A minibinder for D-alanine–D-alanine ligase from Streptococcus suis

The starting design is a 91-residue minibinder that lays two helices against Streptococcus suis D-alanine–D-alanine ligase, an enzyme of bacterial cell wall synthesis. All structures and binding outcomes here are computed, and none is measured.

Target sequence: MSIDNIEKFIIGNQMKFPLVVKPRFLSGSSHGVNKVNSLQEIQKDLPNLLEIDNHLVIQEYIEGNDYIVAAIFQDDRVNVGISRAKINKDINFKERYISGEDMFIVDDLPERINSKIELYTQLILDYYEIDGTCYLDFRVSGEDVYFIELGTMYGLSENSAVPTLAKKFGISLTDLIKSDIHRGLTRRKGHFGY

Starting binder sequence: GAQPYRDFIAGLERDRAATAAKLALLIRRREGLRERVPDPADDPRGWWFFNTAIAYLEPAVKGFDDWLAAVSPILRDAEIEEARRLGLPPP

Structure prediction before any mutation:
Amino acid sequence: MSIDNIEKFIIGNQMKFPLVVKPRFLSGSSHGVNKVNSLQEIQKDLPNLLEIDNHLVIQEYIEGNDYIVAAIFQDDRVNVGISRAKINKDINFKERYISGEDMFIVDDLPERINSKIELYTQLILDYYEIDGTCYLDFRVSGEDVYFIELGTMYGLSENSAVPTLAKKFGISLTDLIKSDIHRGLTRRKGHFGY
Amino acid sequence: GAQPYRDFIAGLERDRAATAAKLALLIRRREGLRERVPDPADDPRGWWFFNTAIAYLEPAVKGFDDWLAAVSPILRDAEIEEARRLGLPPP
Repeated sequence: MSIDNIEKFIIGNQMKFPLVVKPRFLSGSSHGVNKVNSLQEIQKDLPNLLEIDNHLVIQEYIEGNDYIVAAIFQDDRVNVGISRAKINKDINFKERYISGEDMFIVDDLPERINSKIELYTQLILDYYEIDGTCYLDFRVSGEDVYFIELGTMYGLSENSAVPTLAKKFGISLTDLIKSDIHRGLTRRKGHFGY
Repeated sequence: GAQPYRDFIAGLERDRAATAAKLALLIRRREGLRERVPDPADDPRGWWFFNTAIAYLEPAVKGFDDWLAAVSPILRDAEIEEARRLGLPPP
């Protein structure tokens, strides 16, 4: 992997700085972690990046607020709830990388944003044929909603996203775990979070 | 039955072992960085990359442990019921 190849990739994909460049191994943890403003900054980072992994992910850096959606399956229905760790986005970044963070139910999003999140959740669940509880990470930037990741190994810490939202829907966490295990979805490798 | 819970726990243990192995590798590589650049101020982005990767994986290993702890009593209850259904002594 060379700086020339990275430059060709950036130009070929019409990507605009600031970017995030990270090892592919950490791709699920991509929240604003180390943005770069130029090719020179990438060149400085490159030896350390390659020490971690010889495959890199390059993404445009998007300023915005993160929301964790839980799609909670009960019988033949799915309940979708929205949560967040904090209002302050700088703190939200740090708390995304630290498990056990308290999640708070979100019920005050503008209707257009809320409708986009719900629509995109439904489309993503249909596309991947999801039939068990999962979480989805979205970033909202102005009027735009970006899908970040989906995870099937959801966090079980007190006040994590799925337990918090399951409580809102009156769903026993034990019953949810049993149901998900019988569906087999939670056996897939996934990202731990929220 | 108990078998889905046994299968799930086996998968968790396998995935935990793999994640723990990646964590150990990254800790070893950070020690290599410490030998070359003992003061983080001399390479703050390099130290940040390893510290962030480790900080991501440590909670992931704990997450596997949390799941194992949550499913173990469920499996135990399922095994008791399975043995009862089959006319066997409790496990």

Binder helix 1 runs from the target's Ile181 and His182, past Met153 and Phe25, to Glu51 and Ile52. Helix 2 runs back the other way. It begins with a salt bridge from binder Arg45 to target Asp45, presents a series of aromatic side chains, and ends against target Thr174 and Lys178. Each variant is compared with the parent, meaning the best design so far.

1. W48A ranks level with the parent. Binder Trp48, early in helix 2, lies against target Val33 and Asn34, whereas alanine only grazes Val33. Nearby, binder Arg45 gains a hydrogen bond to the backbone of target Lys35 and a salt bridge to target Glu41, which may offset the loss of the ring. Trp48 stays.

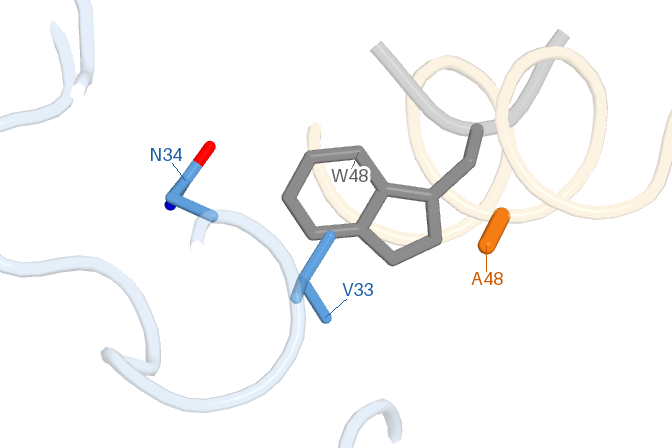
W48A beside target Val33 and Asn34, with the old side chain in gray, the new one in orange and target residues in blue. Throughout, dashed lines are the polar contacts of just the one model drawn; some don't hold up in repeat predictions, and the text doesn't count them.

2. D66E leaves predicted binding essentially unchanged. Binder Asp66 in helix 2 just brushes target Leu156 and Ser157, and glutamate does the same. The extra methylene preserves the charge and finds no new partner, so the parent is retained.

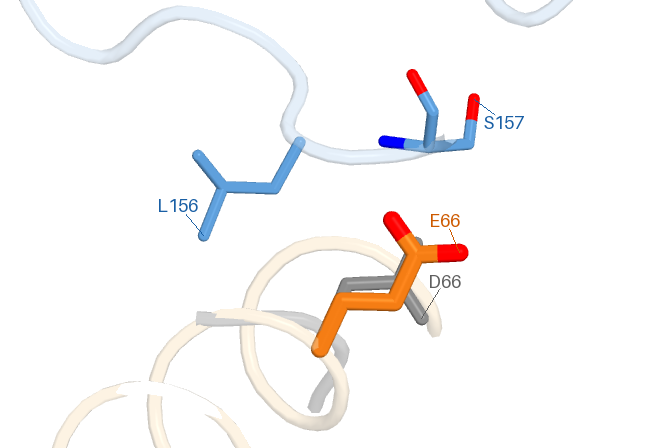
D66E with target Leu156 and Ser157.

3. F64Y is neither favored nor disfavored by the calculation. Binder Phe64 in helix 2 rests against target Phe192, while tyrosine gives up that contact and only skims target Met153. The aromatic pairing appears dispensable, and the added hydroxyl brings no evident benefit. The change is dropped.

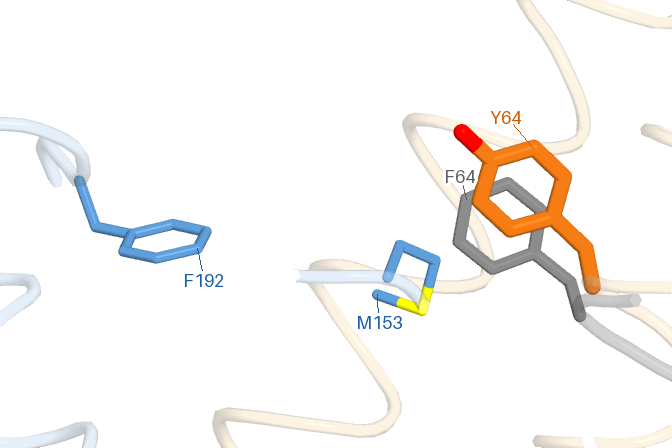
F64Y with target Met153 and Phe192.

4. With R45H, the modelled interaction is about as strong as before. Near the start of binder helix 2, histidine replaces the salt bridge to target Asp45 with a hydrogen bond and still lies against that residue. A polar partner seems sufficient for this carboxylate, even without a full positive charge. Arg45 remains.

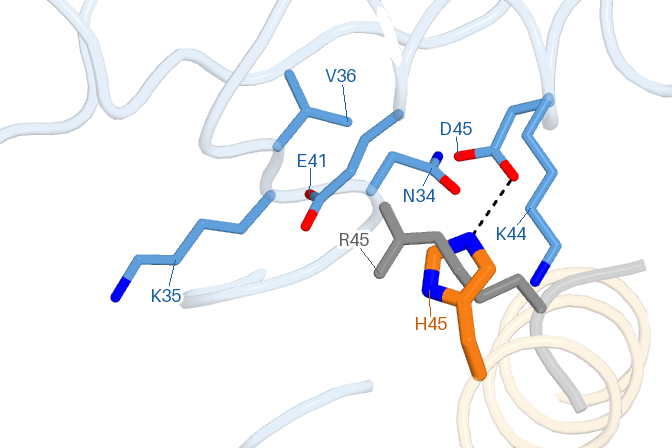
R45H among target Asn34, Lys35 and Asp45.

5. K22H is predicted to improve binding. Binder Lys22 in helix 1 lies against target Phe25; histidine keeps that contact and adds a hydrogen bond to the backbone of target Ile52. A compact ring with polar nitrogens plausibly suits a site offering both an aromatic surface and an available backbone group. Binder Arg45 also gains a hydrogen bond to the backbone of target Lys35, and binder Phe50 meets target Asn48. This variant becomes the parent.

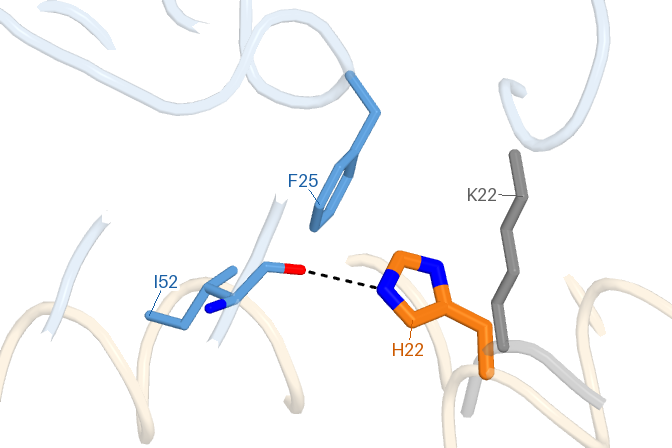
K22H with target Phe25 and Ile52.

6. D43L makes no clear difference to the ranking. Binder Asp43, in the loop before helix 2, hydrogen-bonds to target Asn48. Leucine cannot make that side-chain bond and finds no lasting contact. Neighbors adjust, with binder Phe49 reaching target Val33 and binder Thr52 reaching target His31 as other contacts lapse. The loop's hydrogen bond looks expendable, but the change is not kept.

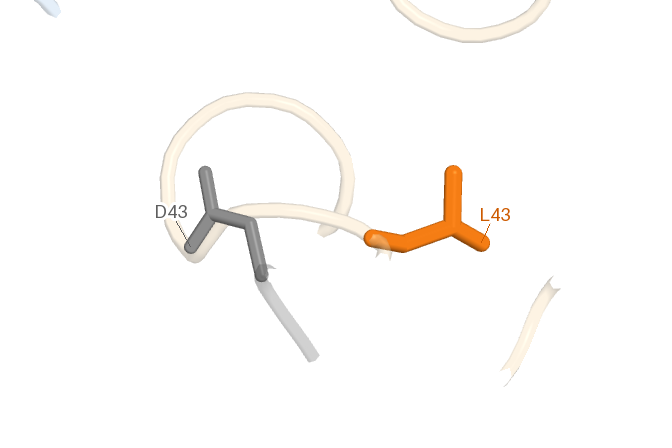
D43L, with the old binder superimposed on the new model and no target residue near enough to draw.

7. G63E is about as likely to bind as the parent, by the model. Binder Gly63 in helix 2 has only a faint contact with target Phe192, and glutamate has equally faint ones with target Met153 and Gly155. Binder Phe64 and Trp67 both lose Phe192, and binder Phe8 loses Met153. The contacts do not explain why these losses go unpenalized. Gly63 stays.

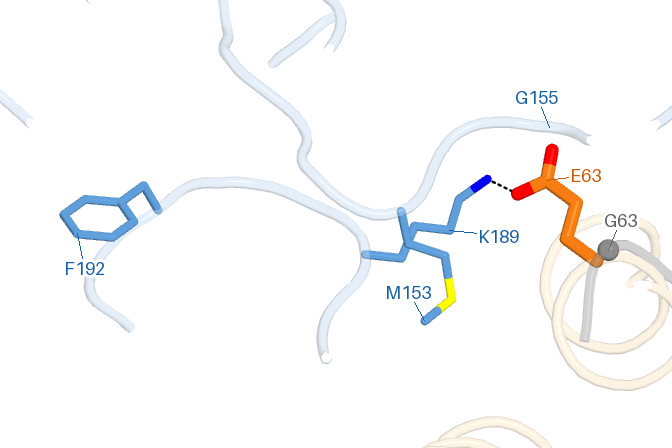
G63E with target Met153, Gly155 and Phe192.

8. L12P is predicted to impair binding. In this parent, binder Leu12 only grazes target Met153, and proline actually sits against it more fully. However, proline lacks the backbone NH that a helix needs, and it probably distorts helix 1. Consistent with that, binder Tyr5 loses its packing against target Lys178 and His182, and binder Phe8 leaves Met153, although binder Phe64 moves onto it. The change is rejected.

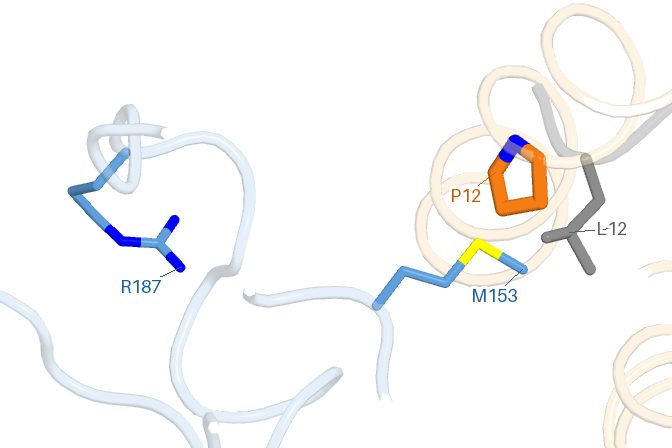
L12P with target Met153 and Arg187.

9. P59R ranks higher than the parent. Binder Pro59 in helix 2 touches target Ser99, whereas arginine extends along target Tyr97 and Ile98. No salt bridge appears, so the gain may come from laying a long side chain over aromatic and aliphatic surface. Removing a proline from within the helix could also help, and this variant cannot separate the two effects. Arg59 joins His22 in the new parent.

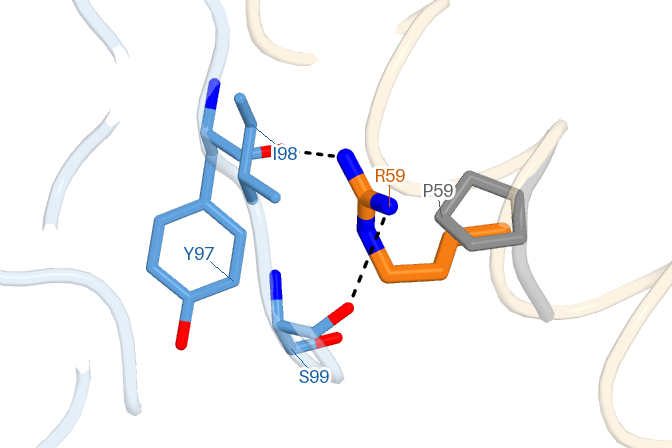
P59R with target Tyr97, Ile98 and Ser99.

10. For A60R, the calculation shows no real preference. Binder Ala60 in helix 2 fits against target Phe192, but arginine makes only glancing contact with target Met153 and Tyr194. The hydrogen bond from binder His22 to target Ile52 also disappears, which suggests that this bond alone does not account for the predicted benefit of histidine. Ala60 is retained.

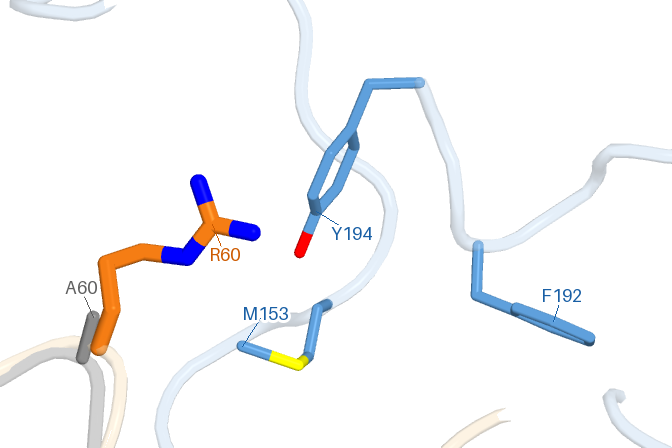
A60R with target Met153, Phe192 and Tyr194.

11. A53S holds the same rank as the parent. Alanine and serine both sit against target Phe25 from binder helix 2. The site accepts either small side chain, and the hydroxyl gains no hydrogen bond to the target. The parent stands.

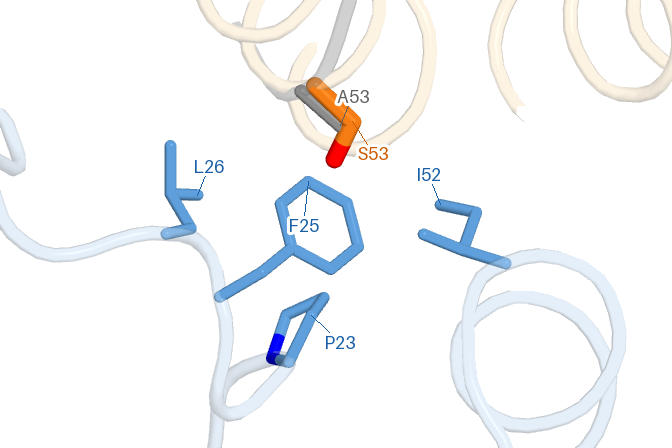
A53S with target Phe25, Leu26 and Ile52.

12. W48A, now on the parent carrying His22 and Arg59, has little effect on predicted binding. Binder Trp48 here covers target His31, Val33 and Asn34, while alanine retains only a light touch on Val33. Binder Phe49 picks up Val33, perhaps compensating, and the His22 hydrogen bond is again lost. The tryptophan thus appears nonessential in both backgrounds, though it stays in place.

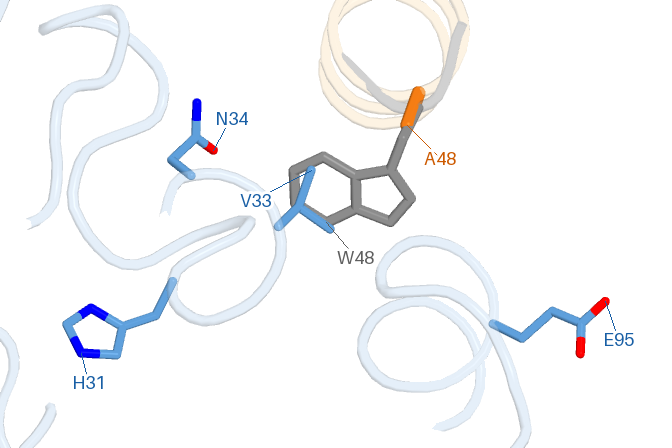
W48A with target His31, Val33 and Asn34.

13. The modelled interaction gets neither stronger nor weaker with A41I. This position lies in the binder loop before helix 2, and neither residue holds a consistent contact with the target. Binder Phe50 gains a contact with target Glu51, but the added hydrophobic bulk itself has nothing to rest on. The change is set aside.

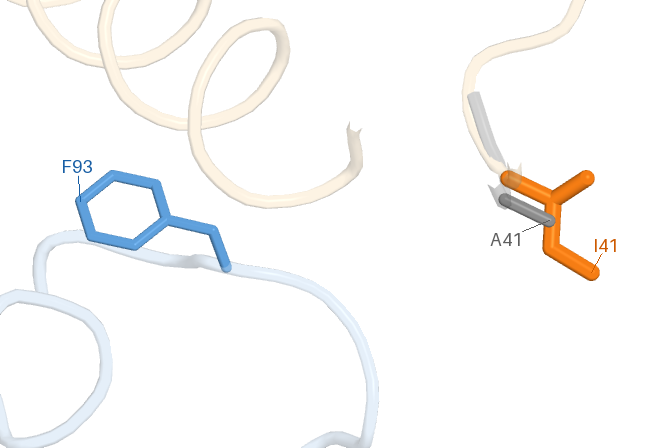
A41I with target Phe93.

14. L33Y scarcely shifts the ranking. Binder Leu33, late in helix 1, only just reaches target Asn48, and the larger tyrosine settles against it. Binder Phe50 also meets target Glu51. Covering more of this polar patch without a new hydrogen bond seems to add little, and Leu33 remains.

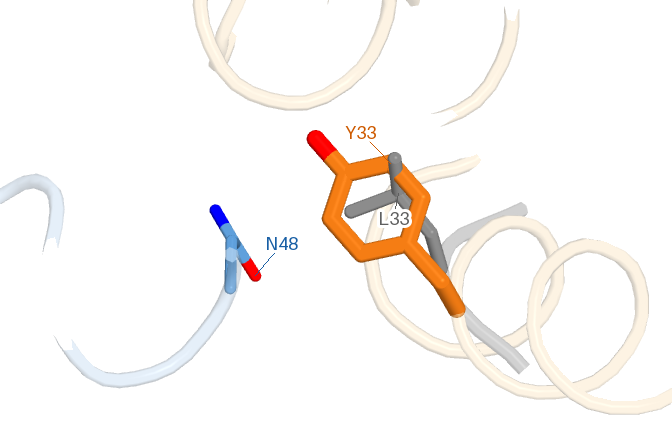
L33Y with target Asn48.

15. A70N is no more or less likely to bind, by the model. Binder Ala70 in helix 2 brushes target Leu156 and Ile177, and asparagine contacts both more fully. Binder Ala55 also reaches target Ile98. Placing a polar amide against nonpolar side chains may cancel the benefit of a closer fit. The change is not adopted.

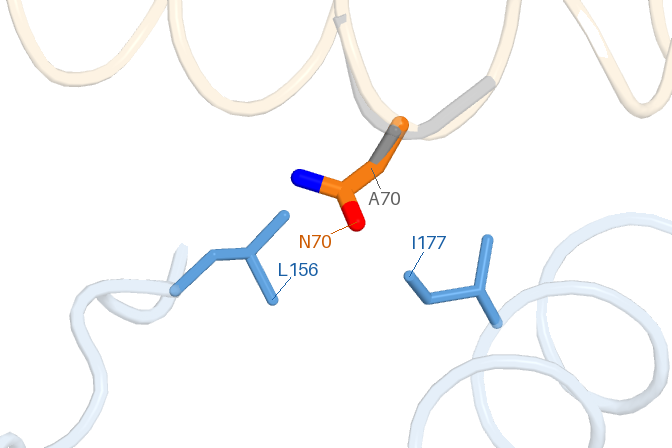
A70N with target Leu156 and Ile177.

The best design overall is K22H+P59R. It ranks higher than the starting design, and its interface is predicted with confidence.

Final binder sequence: GAQPYRDFIAGLERDRAATAAHLALLIRRREGLRERVPDPADDPRGWWFFNTAIAYLERAVKGFDDWLAAVSPILRDAEIEEARRLGLPPP

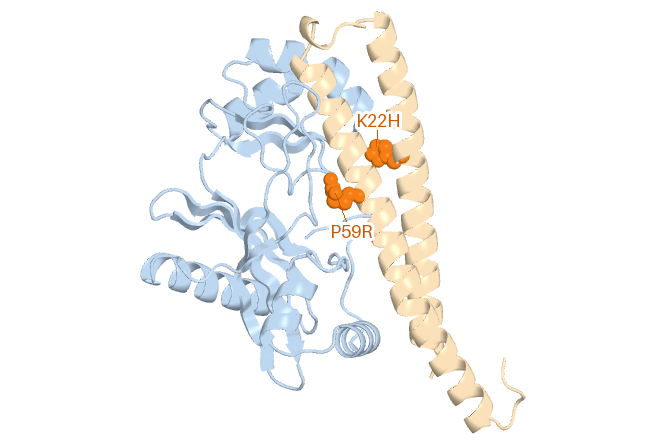
The final complex, with the target in pale blue, the binder in pale orange and the side chains that differ from the start as orange spheres.

For this target, the predictions favor two intact helices presenting mostly aromatic and aliphatic side chains. At one end, binder Tyr5, Phe8, Trp67, Val71 and Ile74 cover the surface around target Met153, Ile177, Lys178 and Ile181, with Tyr5 hydrogen-bonding to target His182 and Trp67 to the backbone of target Tyr154. Further along, binder Tyr56 and Leu57 meet target Phe25, binder Leu26 and Phe50 meet target Ile52, and binder Phe49 meets target Leu49. These positions were never varied, so their importance is inferred from the modelled structure alone.

The clearest predicted preferences are histidine over lysine at binder position 22, beside target Phe25 and Ile52, and arginine over proline at position 59, along target Tyr97 and Ile98. Position 45 accepts either arginine or histidine opposite target Asp45, position 53 accepts alanine or serine, and position 48 can do without its large ring. Extra bulk at positions 33, 41, 60, 63, 66 and 70 brings no predicted gain with the residues tried. The change to avoid is proline at position 12, where the calculation appears to value an undisturbed helix above a closer local contact.